User: The target is the S1 motif domain of transcription elongation factor Spt6 from Emericella nidulans, and the binder is an antibody Fv.

Target sequence: GMVVPISIKSIRDDHIEGKLDCGVDALVGESEMTDRYDIPVRAIYSLHQTVPAKVMFLNRKTFTCNVSLR

Starting design: VH: EVQLQQSGPELVKPGASVKMSCKASGYDLLFFFMHWVKQKPGQGLEWIGYITPYDGRTKYNEKFKGKATLTSDKSSSTAYMELSSLTSEDSAVYYCARLFSSKYWGQGTLVTVSA VL: DIVMTQSPATLSVTPGDRVSLSCRASQSISIFLHWYRQKSHESPRLLIKYANERLSGIPSRFSGSGSGSDFTLSINSVEPEDVGVYYCQNRSSGVVTFGSGTKLEIK

The two are predicted to dock like this:
């Protein structure tokens, strides 16, 4: 539930990949990228952009977390 | 590989309810929209609504509010749709789909409402 | 609600023909228009997203154009396997709308 900054590393139409400052990989699933369905995701976000992200689920086995940009 | 496997055909009587399933495999269901679409024989596609399995958010086409109920079970990676108060107008093939960039659709569930 | 009107309803062609399928939205949807094809007894398949972006594996004879409210799917040399029903689709504010469909058949 905490909000942390992530750096965007990859933008795809159905997910975004990023990285937290601590080095953990962040995954933004399709439903969590935006509330704005009238704009392509790549028009909202840019590679290397830092954005606030809410932590939804942390997977300690893969060193990844699911985050929300909504 | 992502696959959406739907439950088998249903023959039901007017006034009854039916609940069908859509099992996702090869991918994490939780943070992606699962859409449902109706297609009457020989007719076009009609969007029913979606569910987000992680938190159960739903959005319905106004036409289907009160007719369709969308639910999901995170532990089994399965989404469900229940249709209530069936009439002959509900006879159709019903698809679950990850619309847009994933391009994955289930094979469809045929519902036949017959007296 | 957005209404998507496709024309013609049925298009009968000879292999090799260039064809154009029209989709008109009742209000501007910018580039949020996607094209699907449904072959007989199969589920629909996404062909083009965002009006003109062809998915991987879709033959180059398919192209999409348009923005705002008027969109076109073109097939520059129809092949027999292109038979099916073509649907345009929009998603706006979480609501999904499909067009009425255009049936493409070979004479």

What is the site like?

Advisor: It mixes acidic residues (Asp13, Asp14, Glu30, Glu32, Asp38) with nonpolar surfaces (Tyr37, Pro40, Met56) and the basic Arg42 and Arg70. Antibody residues, labelled heavy or light, are numbered sequentially along each chain. All structures and binding effects here are computed, and none is measured.

User: Heavy Arg57 in CDR-H2 forms a salt bridge with target Glu32 and rests against target Arg70, despite their like charges. What does R57K do?

Advisor: The variant is predicted to bind worse than the starting design. It has no reliable pose, so new contacts are unknown. Lysine keeps the charge, which suggests that arginine's reach or flat guanidinium group also matters.

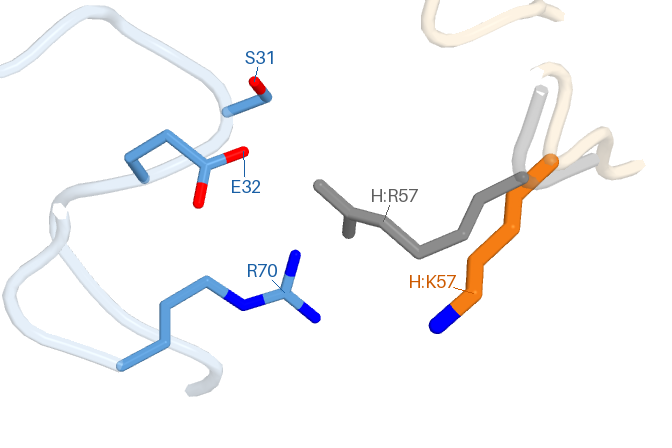
Heavy R57K near target Ser31, Glu32 and Arg70, with the old side chain gray, the new one orange and target residues blue. Dashes in these pictures mark polar contacts in a single prediction; some don't hold up in repeat predictions, and the text doesn't count them.

User: What about heavy R57I, an uncharged residue in place of the same Glu32 partner?

Advisor: Predicted affinity falls, and the binder's placement is again uncertain. Isoleucine cannot form the salt bridge, which probably outweighs any relief from repulsion by target Arg70.

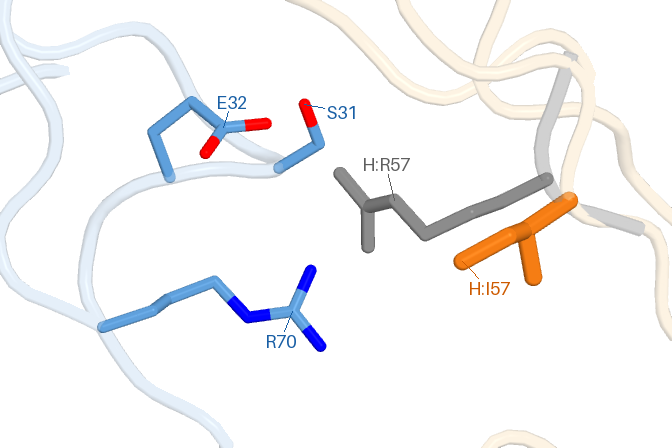
Heavy R57I with target Ser31, Glu32 and Arg70.

User: Heavy Phe31 in CDR-H1 packs against target Gly29, Glu32, Met56 and Asn66, while its backbone hydrogen-bonds to Glu30 and Ser31. How does F31Y fare?

Advisor: It is predicted to be deleterious. No dependable pose emerges, but a ring with so many neighbours may have no room for a hydroxyl, or no partner for it.

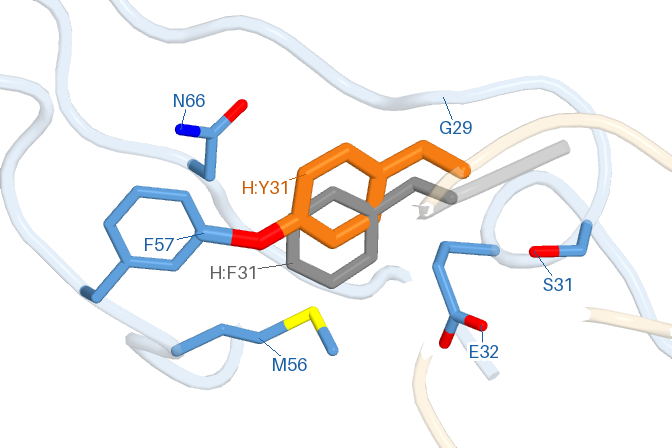
Heavy F31Y among target Gly29, Ser31, Glu32, Met56, Phe57 and Asn66.

User: Light Ser92 in CDR-L3 makes no stable contact with the target. What happens with S92Y?

Advisor: Predicted affinity rises, and this variant becomes the running best. Tyrosine reaches target Asp38 and lies against it. The added contact surface seems to outweigh the loss of a hydrogen bond from heavy Ser101 to the target's Asp14 backbone.

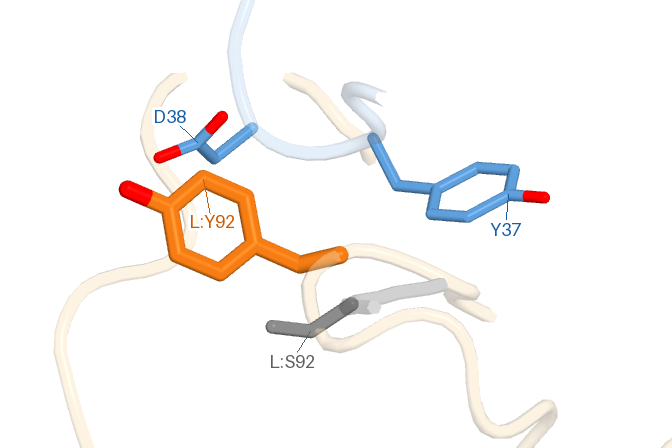
Light S92Y beside target Tyr37 and Asp38.

User: Heavy Tyr54 in CDR-H2 rests on target Met56 and hydrogen-bonds to its backbone. What is the effect of Y54F?

Advisor: It is predicted to be neutral, so it is not carried forward. Phenylalanine keeps the packing without the hydrogen bond, suggesting that the hydroxyl adds little.

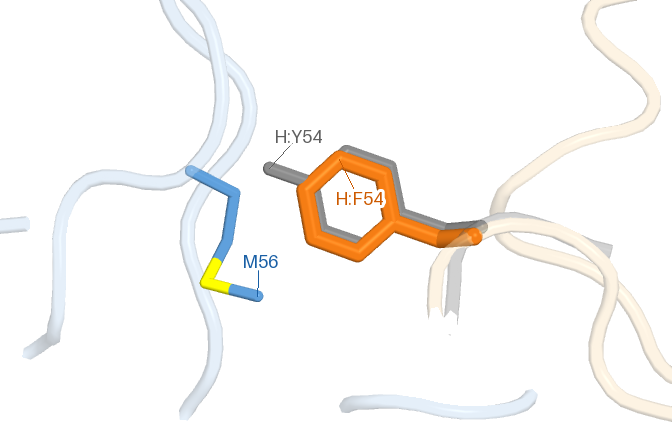
Heavy Y54F next to target Met56.

User: Heavy Phe33 in CDR-H1 touches target Glu30, Ser31 and Tyr37, and its backbone hydrogen-bonds to Glu30. What about F33L?

Advisor: This variant is predicted to bind far worse, and its pose is unresolved. Leucine is also hydrophobic, so the size and flat face of the ring are probably what this spot needs.

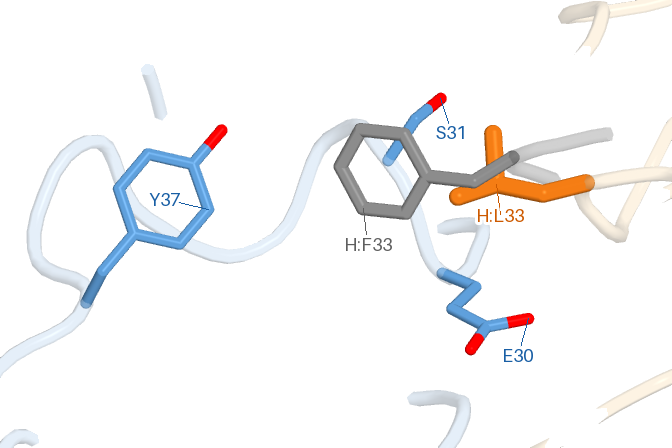
Heavy F33L with target Glu30, Ser31 and Tyr37.

User: Heavy Y54W puts a larger ring where tyrosine packs and hydrogen-bonds with target Met56. Does that change anything?

Advisor: Predicted affinity stays about level, and tyrosine remains. Tryptophan also sits on Met56 without the hydrogen bond, so the position appears to accept aromatic rings of different sizes.

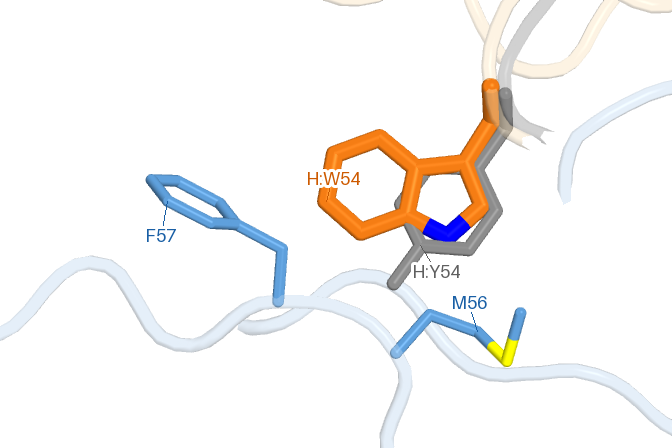
Heavy Y54W near target Met56 and Phe57.

User: Heavy Asp55 in CDR-H2 lies close to target Glu32, another negative charge. How does D55L do?

Advisor: It is computed to be unfavorable. Leucine removes the repulsion and touches target Met56, and light Phe32 gains contact with target Tyr37, but heavy Arg57 no longer packs against target Arg70. Perhaps the aspartate helps position Arg57 or shape the loop.

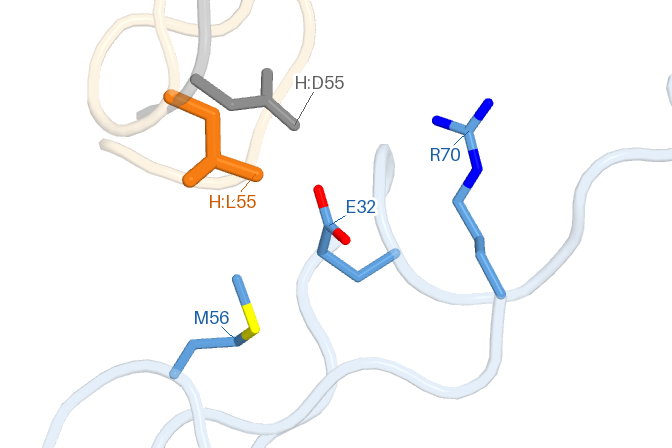
Heavy D55L with target Glu32, Met56 and Arg70.

User: Light Phe32 in CDR-L1 lies against target Asp38, Ile39 and Pro40. What does F32V do?

Advisor: The variant is predicted to bind far better and becomes the running best, carrying light S92Y with it. Valine touches only Asp38, so the contacts alone do not explain the gain. The ring may have crowded this target loop, whereas a compact side chain could let the surfaces settle together.

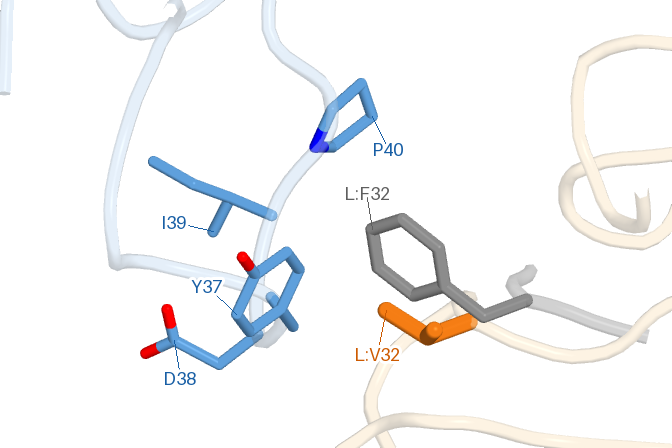
Light F32V facing target Tyr37, Asp38, Ile39 and Pro40.

User: In this new background, heavy Tyr54 still packs on target Met56 and bonds to its backbone. How does Y54F fare here?

Advisor: Predicted binding is essentially unchanged, and the mutation is left out. The ring again keeps its Met56 contact, so the hydrogen bond looks dispensable in both backgrounds.

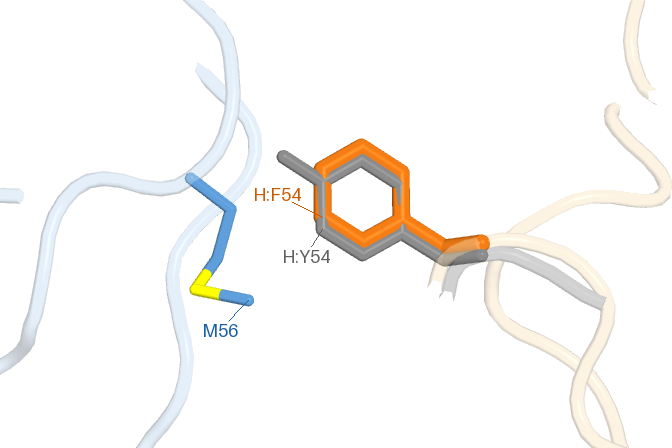
Heavy Y54F alongside target Met56.

User: Light Arg91 in CDR-L3 leans on target Tyr37. What about R91F?

Advisor: Predicted affinity falls. Phenylalanine touches Tyr37 too, so the contacts leave the cause open. Arginine may offer a cation–π interaction with that ring, or a charge that suits this acidic site.

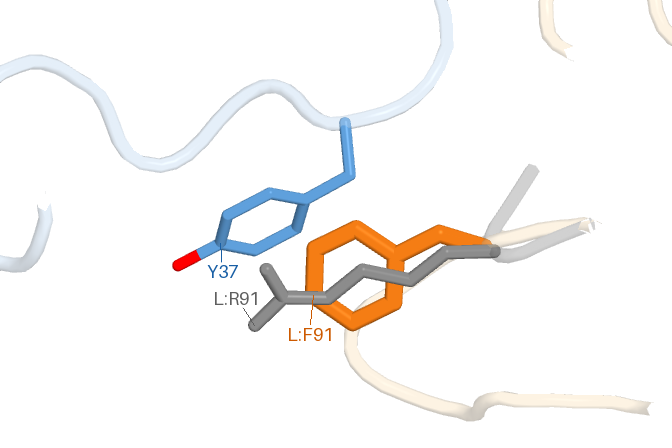
Light R91F beside target Tyr37.

User: Light Tyr92 rests against target Asp38. What happens with Y92I?

Advisor: It is predicted to be deleterious. Isoleucine only grazes Asp38. Since serine also does worse than tyrosine here, the position probably needs a long, broad side chain to span the gap.

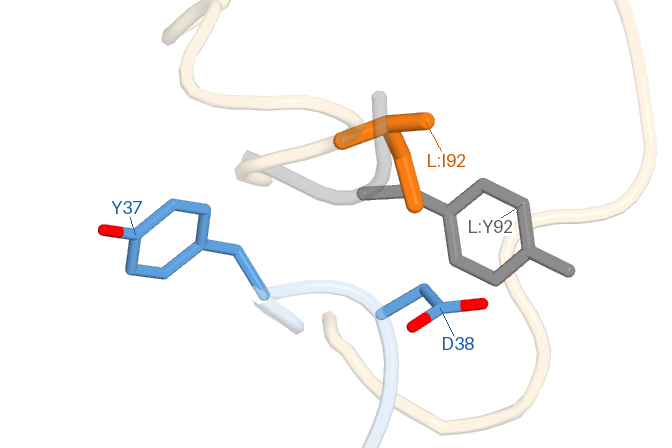
Light Y92I near target Tyr37 and Asp38.

User: In the running best, heavy Arg57 hydrogen-bonds to the target's Ser31 backbone as well as meeting Glu32 and Arg70. How does R57W do?

Advisor: The variant is predicted to bind far worse. Tryptophan finds no lasting contact, heavy Tyr54 loses its hydrogen bond to target Met56, and heavy Asp55 is no longer near target Glu32, hinting that the loop shifts. Lysine, isoleucine and tryptophan all seem to lack arginine's combination of charge, reach and hydrogen bonding.

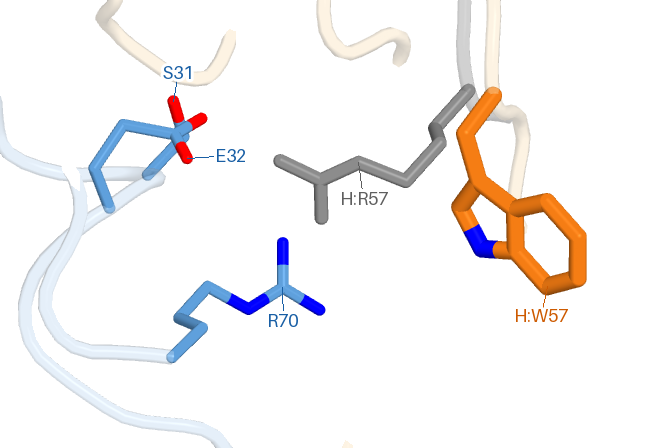
Heavy R57W with target Ser31, Glu32 and Arg70.

User: Heavy Phe32 in CDR-H1 packs against target Asp14 and Glu30. What is the effect of F32R?

Advisor: It is predicted to be neutral, and phenylalanine stays. Arginine keeps the Glu30 contact and adds a salt bridge to Asp14 and a hydrogen bond to its backbone. The cost of stripping water from the charged groups may cancel those gains.

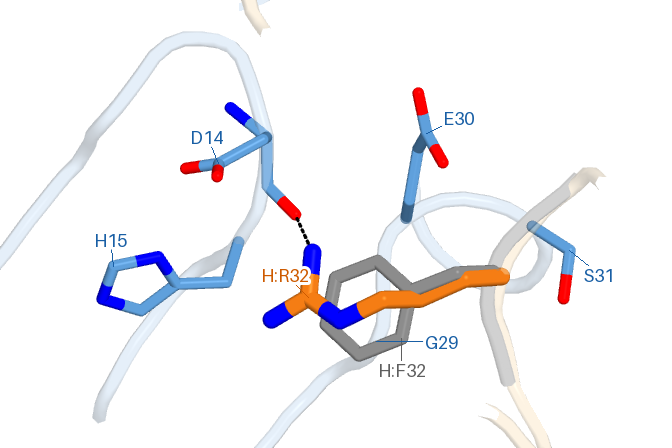
Heavy F32R among target Asp14, His15, Gly29, Glu30 and Ser31.

User: Heavy Thr52 in CDR-H2 touches target Ser31. What about T52V?

Advisor: This mutation is computed to be favorable and joins the running best. Valine keeps the Ser31 contact, while heavy Ser101 loses its contact with target Asp13. Valine has nearly threonine's shape with a methyl replacing the hydroxyl, so it may avoid burying a polar group that has no hydrogen bond to the target.

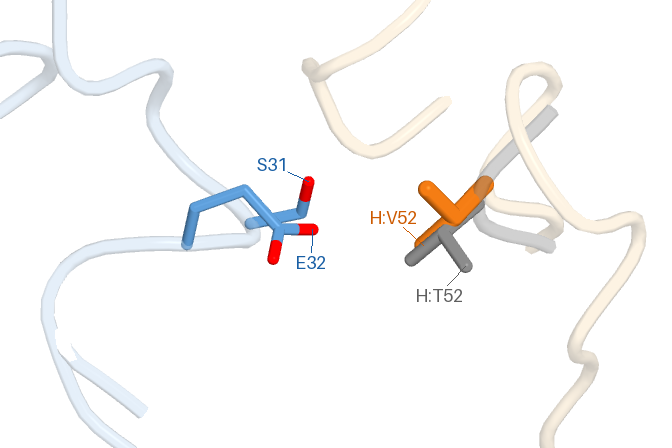
Heavy T52V next to target Ser31 and Glu32.

User: Heavy Arg98 in CDR-H3 forms a salt bridge with target Asp14. What does R98E do?

Advisor: Predicted affinity drops. The salt bridge is gone, and the glutamate sits against target Glu30. Trading attraction for repulsion is the likely cause.

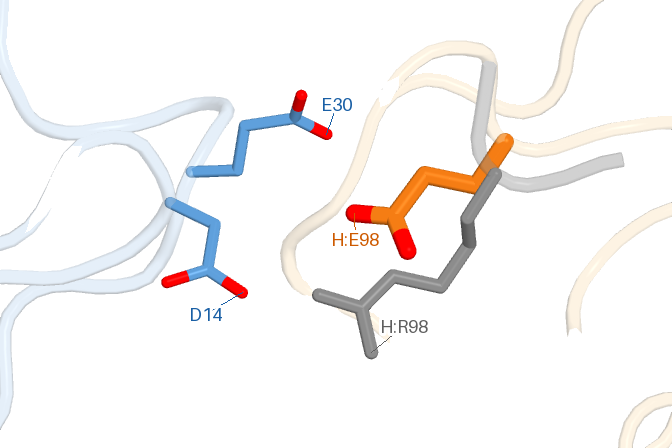
Heavy R98E with target Asp14 and Glu30.

User: Heavy F33K places a positive charge where the ring meets target Glu30, Ser31 and Tyr37. How does it fare?

Advisor: It is predicted to bind worse. The backbone hydrogen bond to Glu30 survives, but the packing disappears and no salt bridge forms. Heavy Tyr50 gains a hydrogen bond to target Tyr37, while light Arg91 loses contact with it. As with leucine, the missing ring probably accounts for the decline.

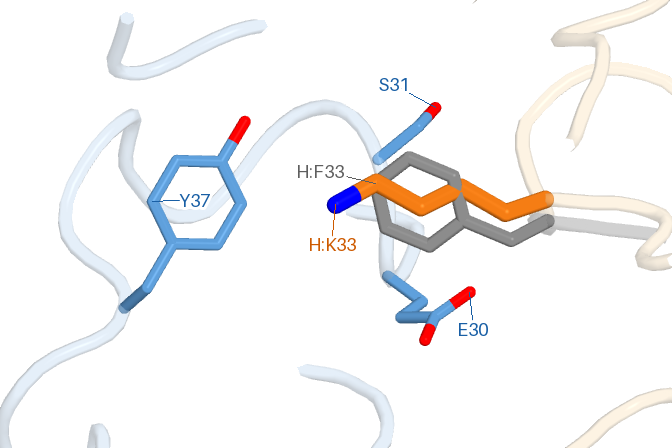
Heavy F33K near target Glu30, Ser31 and Tyr37.

User: Heavy Phe100 in CDR-H3 rests on target Asp13 in the running best. What about F100L?

Advisor: Predicted affinity is about the same, so phenylalanine is retained. Leucine makes the same contact, which apparently does not require a ring.

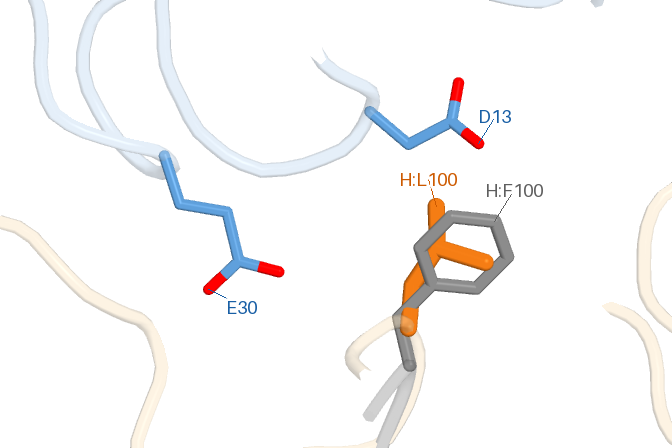
Heavy F100L beside target Asp13 and Glu30.

User: Which design comes out best overall?

Advisor: The one carrying light S92Y, light F32V and heavy T52V. It is predicted to bind far better than the starting design, and its modelled interface is confident.

Final design: VH: EVQLQQSGPELVKPGASVKMSCKASGYDLLFFFMHWVKQKPGQGLEWIGYIVPYDGRTKYNEKFKGKATLTSDKSSSTAYMELSSLTSEDSAVYYCARLFSSKYWGQGTLVTVSA VL: DIVMTQSPATLSVTPGDRVSLSCRASQSISIVLHWYRQKSHESPRLLIKYANERLSGIPSRFSGSGSGSDFTLSINSVEPEDVGVYYCQNRYSGVVTFGSGTKLEIK

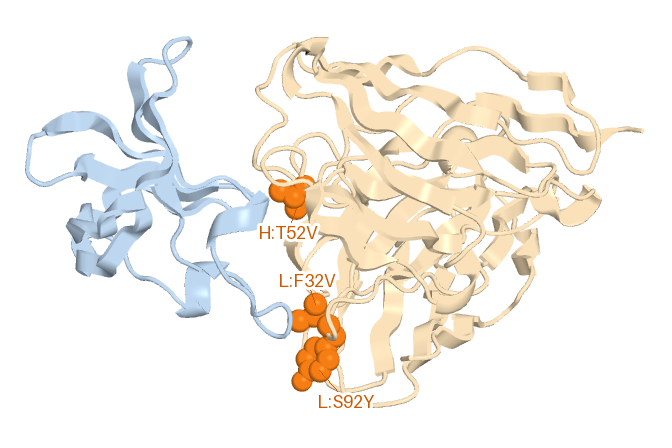
The final complex, with the target pale blue, the binder pale orange and the side chains that differ from the start as orange spheres.

User: So what does this target want from a binder?

Advisor: The predictions favor phenylalanines at heavy 31 and 33, where the backbone hydrogen-bonds to target Glu30 and Ser31. The first ring lies against target Met56, Phe57 and Asn66, and the second reaches Tyr37. They also favor three arginines: heavy Arg57 at target Glu32, heavy Arg98 at Asp14 and light Arg91 on Tyr37. Light Lys49 and Glu53 form salt bridges with target Asp13 and Arg42, though neither is varied here.

Around target Asp38, predicted binding benefits from a compact valine at light 32 and a large tyrosine at light 92. Against target Ser31, nonpolar valine is preferred to threonine at heavy 52. There is latitude at heavy 54 among aromatics, at heavy 32 for arginine and at heavy 100 for leucine.

The predictions argue against adding a hydroxyl at heavy 31, removing the ring at heavy 33, putting a bulky ring at light 32, or replacing those arginines, even with lysine at heavy 57. They disfavor an acid at heavy 98, yet prefer heavy Asp55 to leucine despite its like-charged neighbour, so removing an apparent repulsion is no guarantee of a gain.